# Nanobody mutations against a SleB domain protein

The target is a bacterial cell wall hydrolase SleB domain-containing protein.

Target sequence: MTLLEGLLWLTLNVYHEARSEPTVGQVAVALVTLNRANERHVPIKDIVKEPYQFSWTFQKNSYIPDDPKAFLQCMKSVYIALQTNDFTQGATHYHVDGITPYWASKYTYLNQFGSHKFYK

Starting nanobody, numbered sequentially along the chain: QVQLVESGGGVVQAGGSLRLSCAASGSLVSLFSRAWYRQAPGNVRRLVAAISPSGSSTNYEDSVRGRFTISRDNAENTVSLQMNSLKPEDTAIYYCNVINRTSLLTGEPGSWGQGTQVTVSS

Folding the sequences together gives this model.
């Protein structure tokens, strides 16, 4: 798999998961995706396409972005994530603030970035 | 630059055990998953076992599950592979590996050691 293909998969995930989040939230989602791949010793594509990990992959019949400006912003956030220290401290899970999923009690809360709470 | 040095290989009879060790230089190695690969003569290098940065998650090739155990010691920057119930088909050069963020994007393995030979006689 090419570097460009890997970058596109990561950017697509950030776009669909966090395109309306501030830059710090988008970077955090990118870091979570990288942390999951690192934990599993698998490439980003496998994490993004894994069933039920990210809702957009099984809810859409097309992965093509429909907002080019938001997609470009997400690409910039991915670039930052690849160049920065992991300020999420190894986060592998997140959820929208105001909703507490069943798994949250099983993981350690780390911080909130944008509208998401991050856990490992 | 990460440097990786494997040790612990050798010749052992079928049913025997060996413990491989891989020392790494570099302060950031603990942030990444580590792995053992092996290469039998005439074959490609294939994943044997991998371990997450914290050591809390492991995965194994089907043929070694239950017989091999991967572990890491982040204080010593080492990863180890305990190989029990060895079979002639386990004969290969074993390489340790550290991934990086490029590896996560491409699926290509990261940094390699020089390898250590494991030979299992029948």
């Amino acid at each position: 798999m090419t570097l460009l293909e890997g970058l596109l998969w990561l950017t697509l995930n950030v776009y669909h998961e966090a395109r309306s989040e501030p830059t710090v939230g988008q970077v955090a989602v990118a870091l979570v995706t990288l942390n999951r791949a690192n934990e599993r010793h698998v490439p980003i594509k496998d994490i993004v396409k894994e069933p039920y990990q990210f809702s957009w992959t099984f809810q859409k019949n097309s992965y093509i972005p429909d907002d080019p400006k938001a997609f470009l912003q997400c690409m910039k956030s991915v670039y930052i994530a690849l160049q920065t220290n992991d300020f999420t401290q190894g986060a592998t899970h997140y959820h929208v603030d105001g909703i507490t999923p069943y798994w949250a009690s099983k993981y350690t809360y780390l911080n909130q970035f944008g509208s998401h709470k991050f856990y490992k | 630059q990460v440097q990786l040095v494997e040790s612990g290989g050798g010749v052992v009879q079928a049913g025997g055990s060996l413990r491989l060790s891989c020392a790494a230089s570099g302060s950031l190695v603990s942030l990444f998953s580590r792995a053992w690969y092996r290469q039998a003569p005439g074959n490609v290098r294939r994943l044997v076992a991998a371990i997450s940065p914290s050591g809390s998650s492991t995965n194994y090739e089907d043929s070694v599950r239950g017989r091999f155990t991967i572990s890491r010691d982040n204080a010593e920057n080492t990863v180890s592979l305990q190989m029990n119930s060895l079979k002639p088909e386990d004969t290969a050069i074993y390489y340790c590996n550290v991934i990086n963020r490029t590896s996560l994007l491409t699926g290509e393995p990261g940094s390699w050691g020089q390898g250590t030979q494991v030979t299992v006689s029948s």

All structures and binding outcomes here are computed predictions, and none has been measured.

Trial 1. Relative to the starting design, which is the first baseline, the T106S and P109E variant probably binds worse. Both mutations lie in CDR3, where one removes a methyl group and the other replaces a rigid proline with an acidic residue. Neither design can be placed reliably on the target, so contacts do not explain the decline.

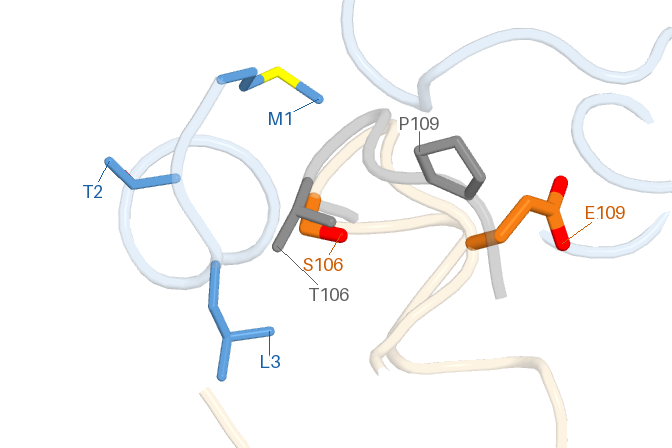
T106S and P109E with target Met1, Thr2 and Leu3, showing old side chains in gray, new ones in orange and target residues in blue. Only one of the repeated predictions is pictured each time, with dashes for its possible hydrogen bonds; the text counts only contacts that most of the models share.

Trial 2. L104F and L105F are predicted to leave the binder's hold looser than the baseline's. Two adjacent CDR3 leucines become larger aromatic residues. Without a dependable pose for either design, the loss cannot be traced to a particular ring.

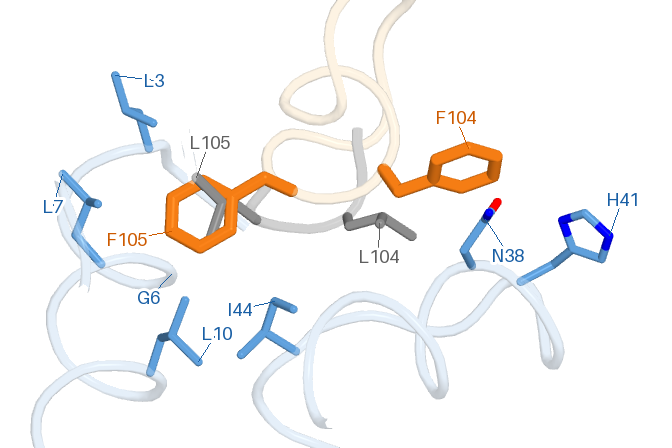
L104F and L105F with target Leu3, Gly6, Leu7, Leu10, Asn38, His41 and Ile44.

Trial 3. Next to the baseline, the L31T and L105N variant is expected to bind worse. A leucine in CDR1 and another in CDR3 become polar. Losing hydrophobic surface may matter, but the binding mode remains uncertain.

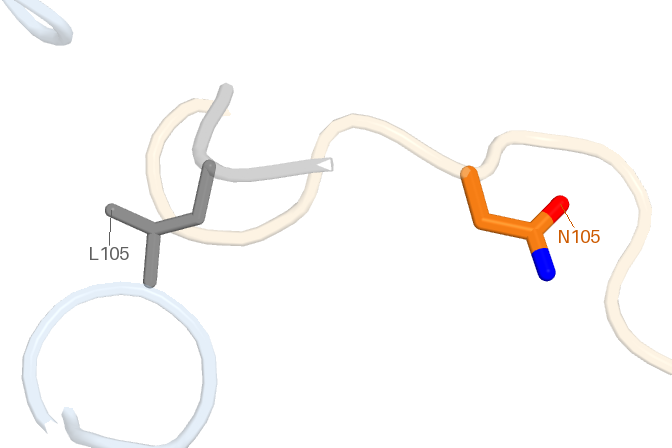
L105N, with the old binder laid onto the new pose and no target residue close enough to draw.

Trial 4. F32Q and L104Y produce weaker predicted binding. CDR1 loses an aromatic ring while CDR3 gains one, and there are no trustworthy contacts to interpret before or after.

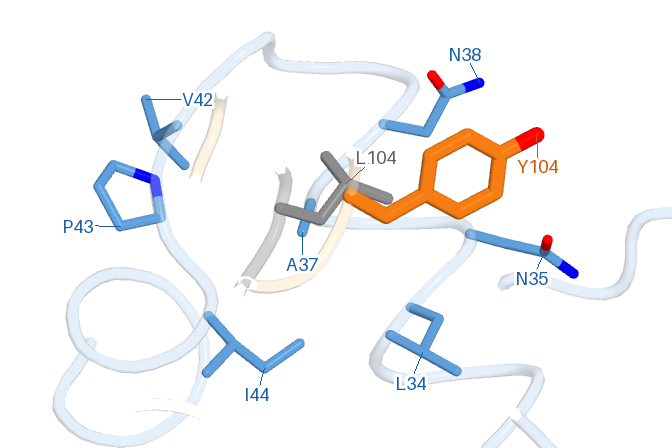
L104Y with target Leu34, Asn35, Ala37, Asn38 and Val42 to Ile44.

Trial 5. With S57E and L104I, the binder is expected to bind less strongly. The mutations add negative charge to CDR2 and move a CDR3 side-chain branch closer to the backbone. The pose is again unresolved, and the starting design remains the baseline.

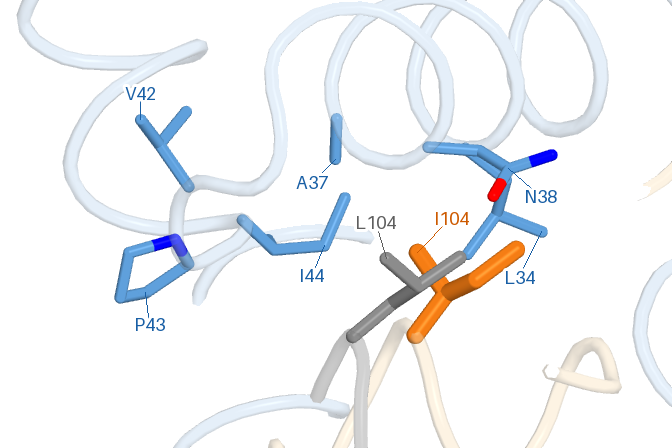
L104I with target Leu34, Ala37, Asn38 and Val42 to Ile44.

Trial 6. Grafting L31M, F32Y and I99P onto the baseline greatly improves its predicted grip. A well-defined pose now appears. In CDR1, the backbone of Met31 hydrogen-bonds to target Asn38, which Tyr32 only grazes. In CDR3, Pro99 rests against target His41. Proline may restrain the loop in a useful shape, but the effects of the three mutations cannot be separated. All three are carried forward.

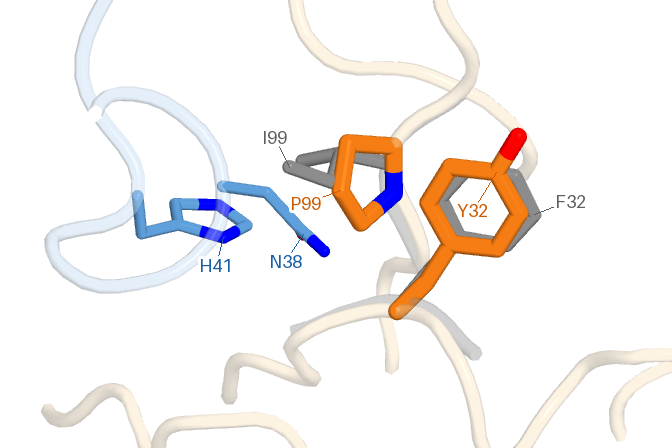
I99P and F32Y with target Asn38 and His41.

Trial 7. Relative to the new baseline, the R101Q, L105V and T106L variant probably binds far worse. In the baseline's CDR3, Arg101 hydrogen-bonds to the backbone of target Ala81 and Thr84 and lies against Leu82. Binder Leu105 sits among target Leu3, Gly6, Leu7, Leu10, Ile44 and Leu82, and binder Thr106 also meets Leu3. The variant has no reliable pose, perhaps because the shorter Gln101 and Val105 cannot reach these partners.

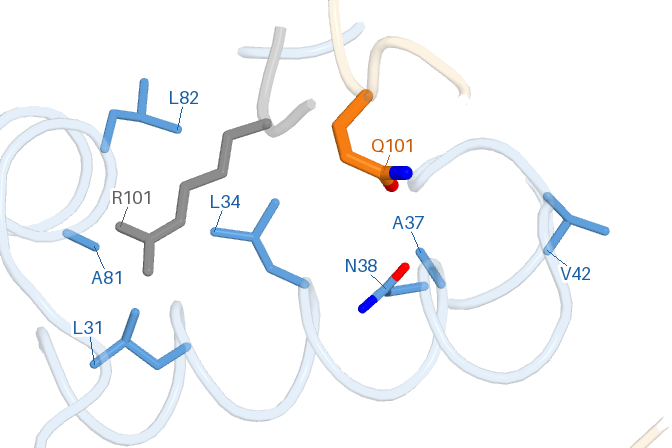
R101Q laid onto the earlier pose, with target Leu31, Leu34, Ala37, Asn38, Val42, Ala81 and Leu82.

Trial 8. P53F and L105S leave the modelled hold much looser. Baseline Pro53 in CDR2 contacts target Glu39, and Leu105 covers the target's leucine-rich patch, whereas the variant's placement is uncertain. Small, polar serine is a plausible mismatch for that patch, although the added bulk at position 53 could also contribute.

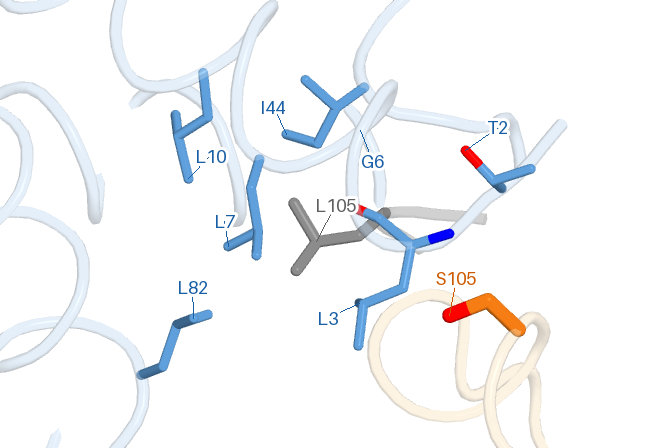
L105S laid onto the earlier pose, with target Thr2, Leu3, Gly6, Leu7, Leu10, Ile44 and Leu82.

Trial 9. Next to the baseline, the L28T and S103F variant is predicted to bind better. In CDR3, Ser103 has no consistent partner, while Phe103 lies against target His41 and Val42. Position 28 in CDR1 makes no lasting contact in either form, so the new ring is the likelier cause, though it is not tested alone. Binder Leu104 also gains target Leu34, while binder Ser52, Arg101 and Leu105 lose their packing with target Glu39, Leu82 and Leu10, respectively. Both mutations join the baseline.

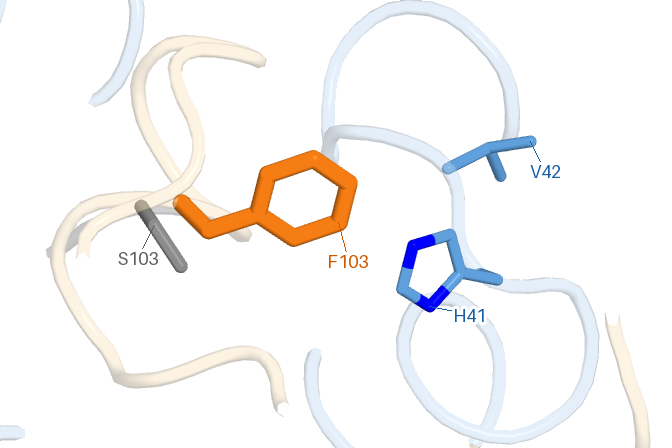
S103F with target His41 and Val42.

Trial 10. A35P, S52T and L104K produce much weaker predicted binding. In the baseline, Ala35 of CDR1 contacts target His41, and Ser52 of CDR2 brushes target Glu39. Binder Leu104 rests on target Leu34, Ala37 and Asn38 and shares a backbone-to-backbone hydrogen bond with Ile44. The variant cannot be placed with confidence. Lysine may bring charge onto a largely nonpolar surface, and proline may distort the strand that carries position 35.

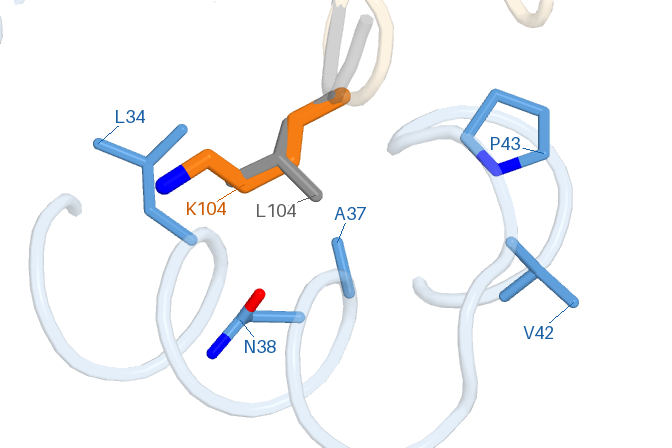
L104K with target Leu34, Ala37, Asn38, Val42 and Pro43.

Trial 11. With P53I and P99D, the binder is expected to bind far less strongly. The two prolines contact target Glu39 and His41, respectively, and no dependable pose survives their replacement. Greater loop flexibility or the cost of burying aspartate could be responsible.

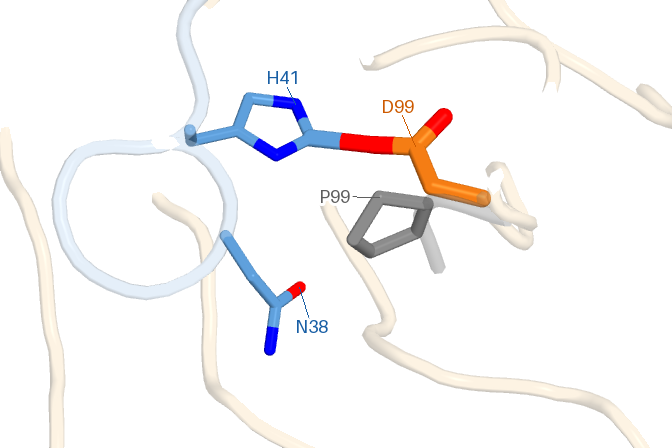
P99D with target Asn38 and His41.

Trial 12. Introducing F103H and L104I into the baseline greatly loosens its predicted grip. His103 does not maintain phenylalanine's contacts with target His41 and Val42. Ile104 keeps target Ala37, Asn38 and the backbone bond to Ile44, but loses Leu34. Elsewhere, binder Ser52 regains target Glu39, and binder Leu105 trades target Leu3 for Leu10. The more polar ring and the shifted branch appear to cover this surface less well.

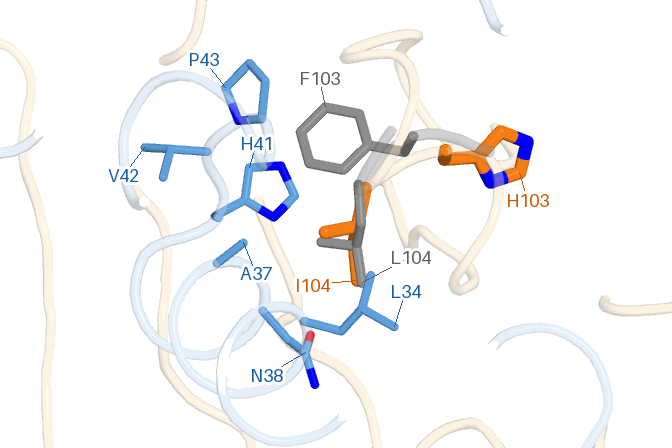
F103H and L104I with target Leu34, Ala37, Asn38 and His41 to Pro43.

Trial 13. Relative to the baseline, the F103L and L105Y variant probably binds far worse. Baseline Phe103 covers target His41 and Val42, and Leu105 meets target Leu3, Gly6, Leu7 and Leu82. The variant's pose is uncertain. Leucine lacks the flat face of phenylalanine, and tyrosine may be too large or polar for the patch around target Gly6.

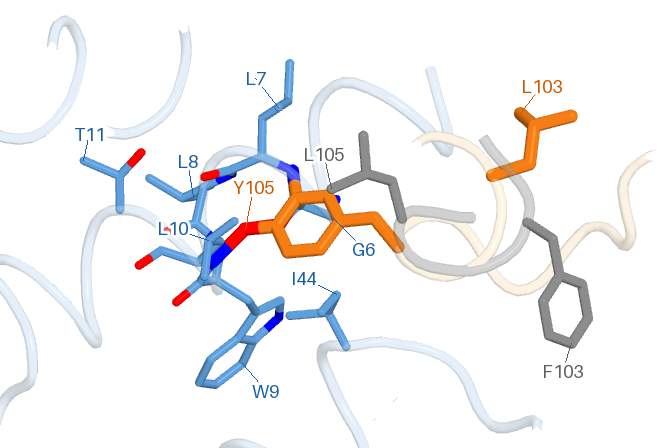
F103L and L105Y with target Gly6 to Thr11 and Ile44.

Trial 14. Y32R and P99L leave the predicted hold about as it was. Arg32, like tyrosine, only skims target Asn38, while Leu99 keeps target His41 and adds Asn38. Binder Arg101 gains a hydrogen bond to the backbone of target Leu82, and binder Phe103 and Leu104 gain packing with target Pro43 and Ile44, respectively. However, binder Ser33 loses a hydrogen bond to target Asn38, and Leu104 loses target Leu34 and Asn38. Gains and losses seem to cancel, and the baseline is retained.

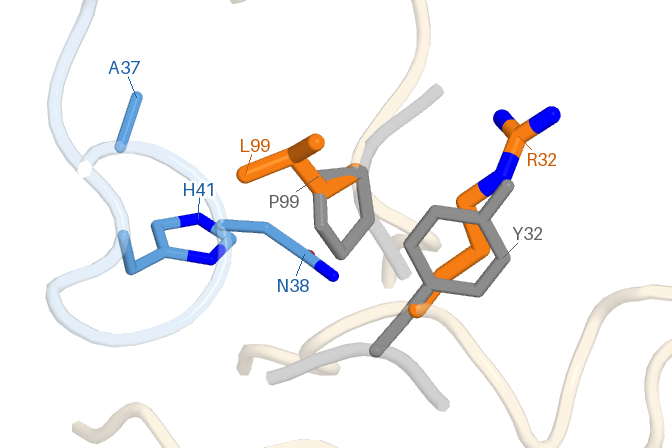
Y32R and P99L with target Ala37, Asn38 and His41.

Trial 15. Next to the baseline, the Y32E and F103R variant is predicted to bind far worse. Charged residues replace both the light contact with target Asn38 and the ring on target His41 and Val42, and no clear pose remains. Losing Phe103 is a plausible cause, consistent with trials 12 and 13, although Glu32 may contribute.

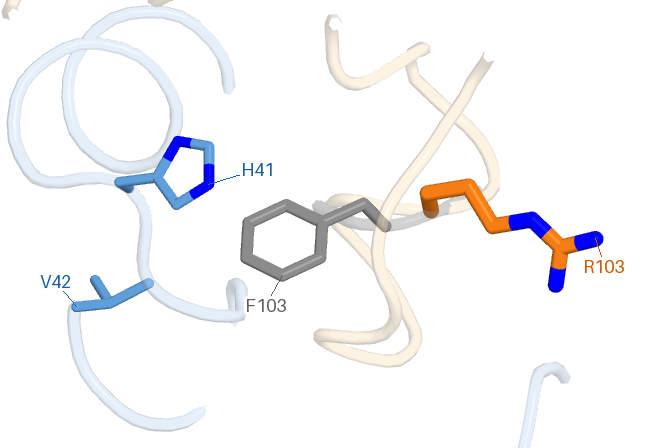
F103R with target His41 and Val42.

Trial 16. L104F and G110N produce tighter predicted binding. Like leucine, Phe104 contacts target Leu34, Ala37 and Asn38 and keeps the backbone bond to Ile44. Position 110 in CDR3 has no consistent target partner before or after, while binder Ser52 regains packing with target Glu39. The ring may fill its site more fully, or asparagine may stiffen the loop, but the contacts do not settle this. L104F also features in the unfavorable pair of trial 2, so its value may depend on the surrounding sequence. Both mutations are kept.

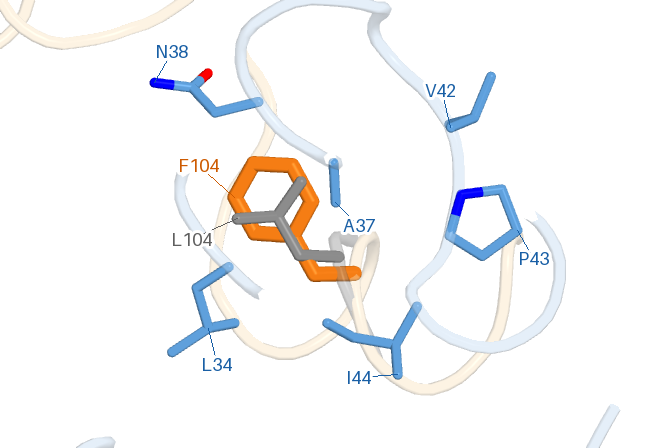
L104F with target Leu34, Ala37, Asn38 and Val42 to Ile44.

The best design carries L28T, L31M, F32Y, I99P, S103F, L104F and G110N. It has a confidently modelled interface and is predicted to bind far better than the starting nanobody.

Final sequence: QVQLVESGGGVVQAGGSLRLSCAASGSTVSMYSRAWYRQAPGNVRRLVAAISPSGSSTNYEDSVRGRFTISRDNAENTVSLQMNSLKPEDTAIYYCNVPNRTFFLTGEPNSWGQGTQVTVSS

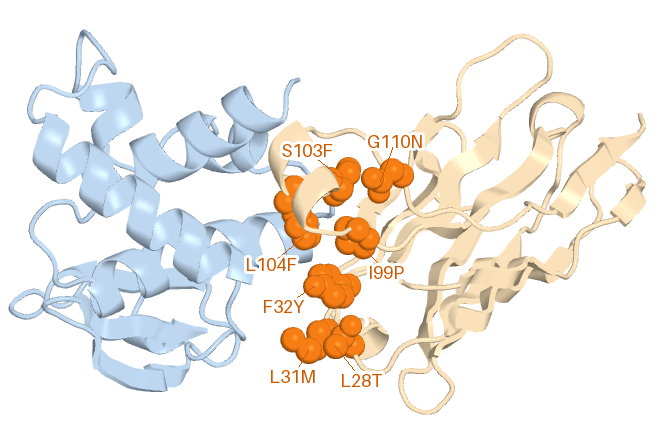
The final complex, with the target in pale blue, the binder in pale orange and side chains that differ from the start as orange spheres.

The predictions favor three consecutive hydrophobic residues in CDR3: Phe103 on target His41 and Val42, Phe104 on target Leu34, Ala37 and Asn38, and Leu105 on target Leu3, Gly6 and Leu7. The backbone at position 104 bonds to target Ile44, and the flanking Arg101 and Thr106 contact target Leu82 and Leu3, respectively.

They also favor surrounding target His41, with packing from binder Ala35, Ala50 and Pro99 and hydrogen bonds from binder Ser33, Asn97 and framework Tyr37. Binder Ser33 and the Met31 backbone bond to target Asn38, while binder Ser52 and Pro53 meet target Glu39. Positions 32 and 99 allow some variation, accepting arginine and leucine as a pair.

Because every trial combines mutations, the changes to avoid are inferences. The predictions disfavor replacing Phe103, placing lysine or isoleucine at 104, making Leu105 smaller, polar or aromatic, and introducing aspartate at 99 or proline at 35.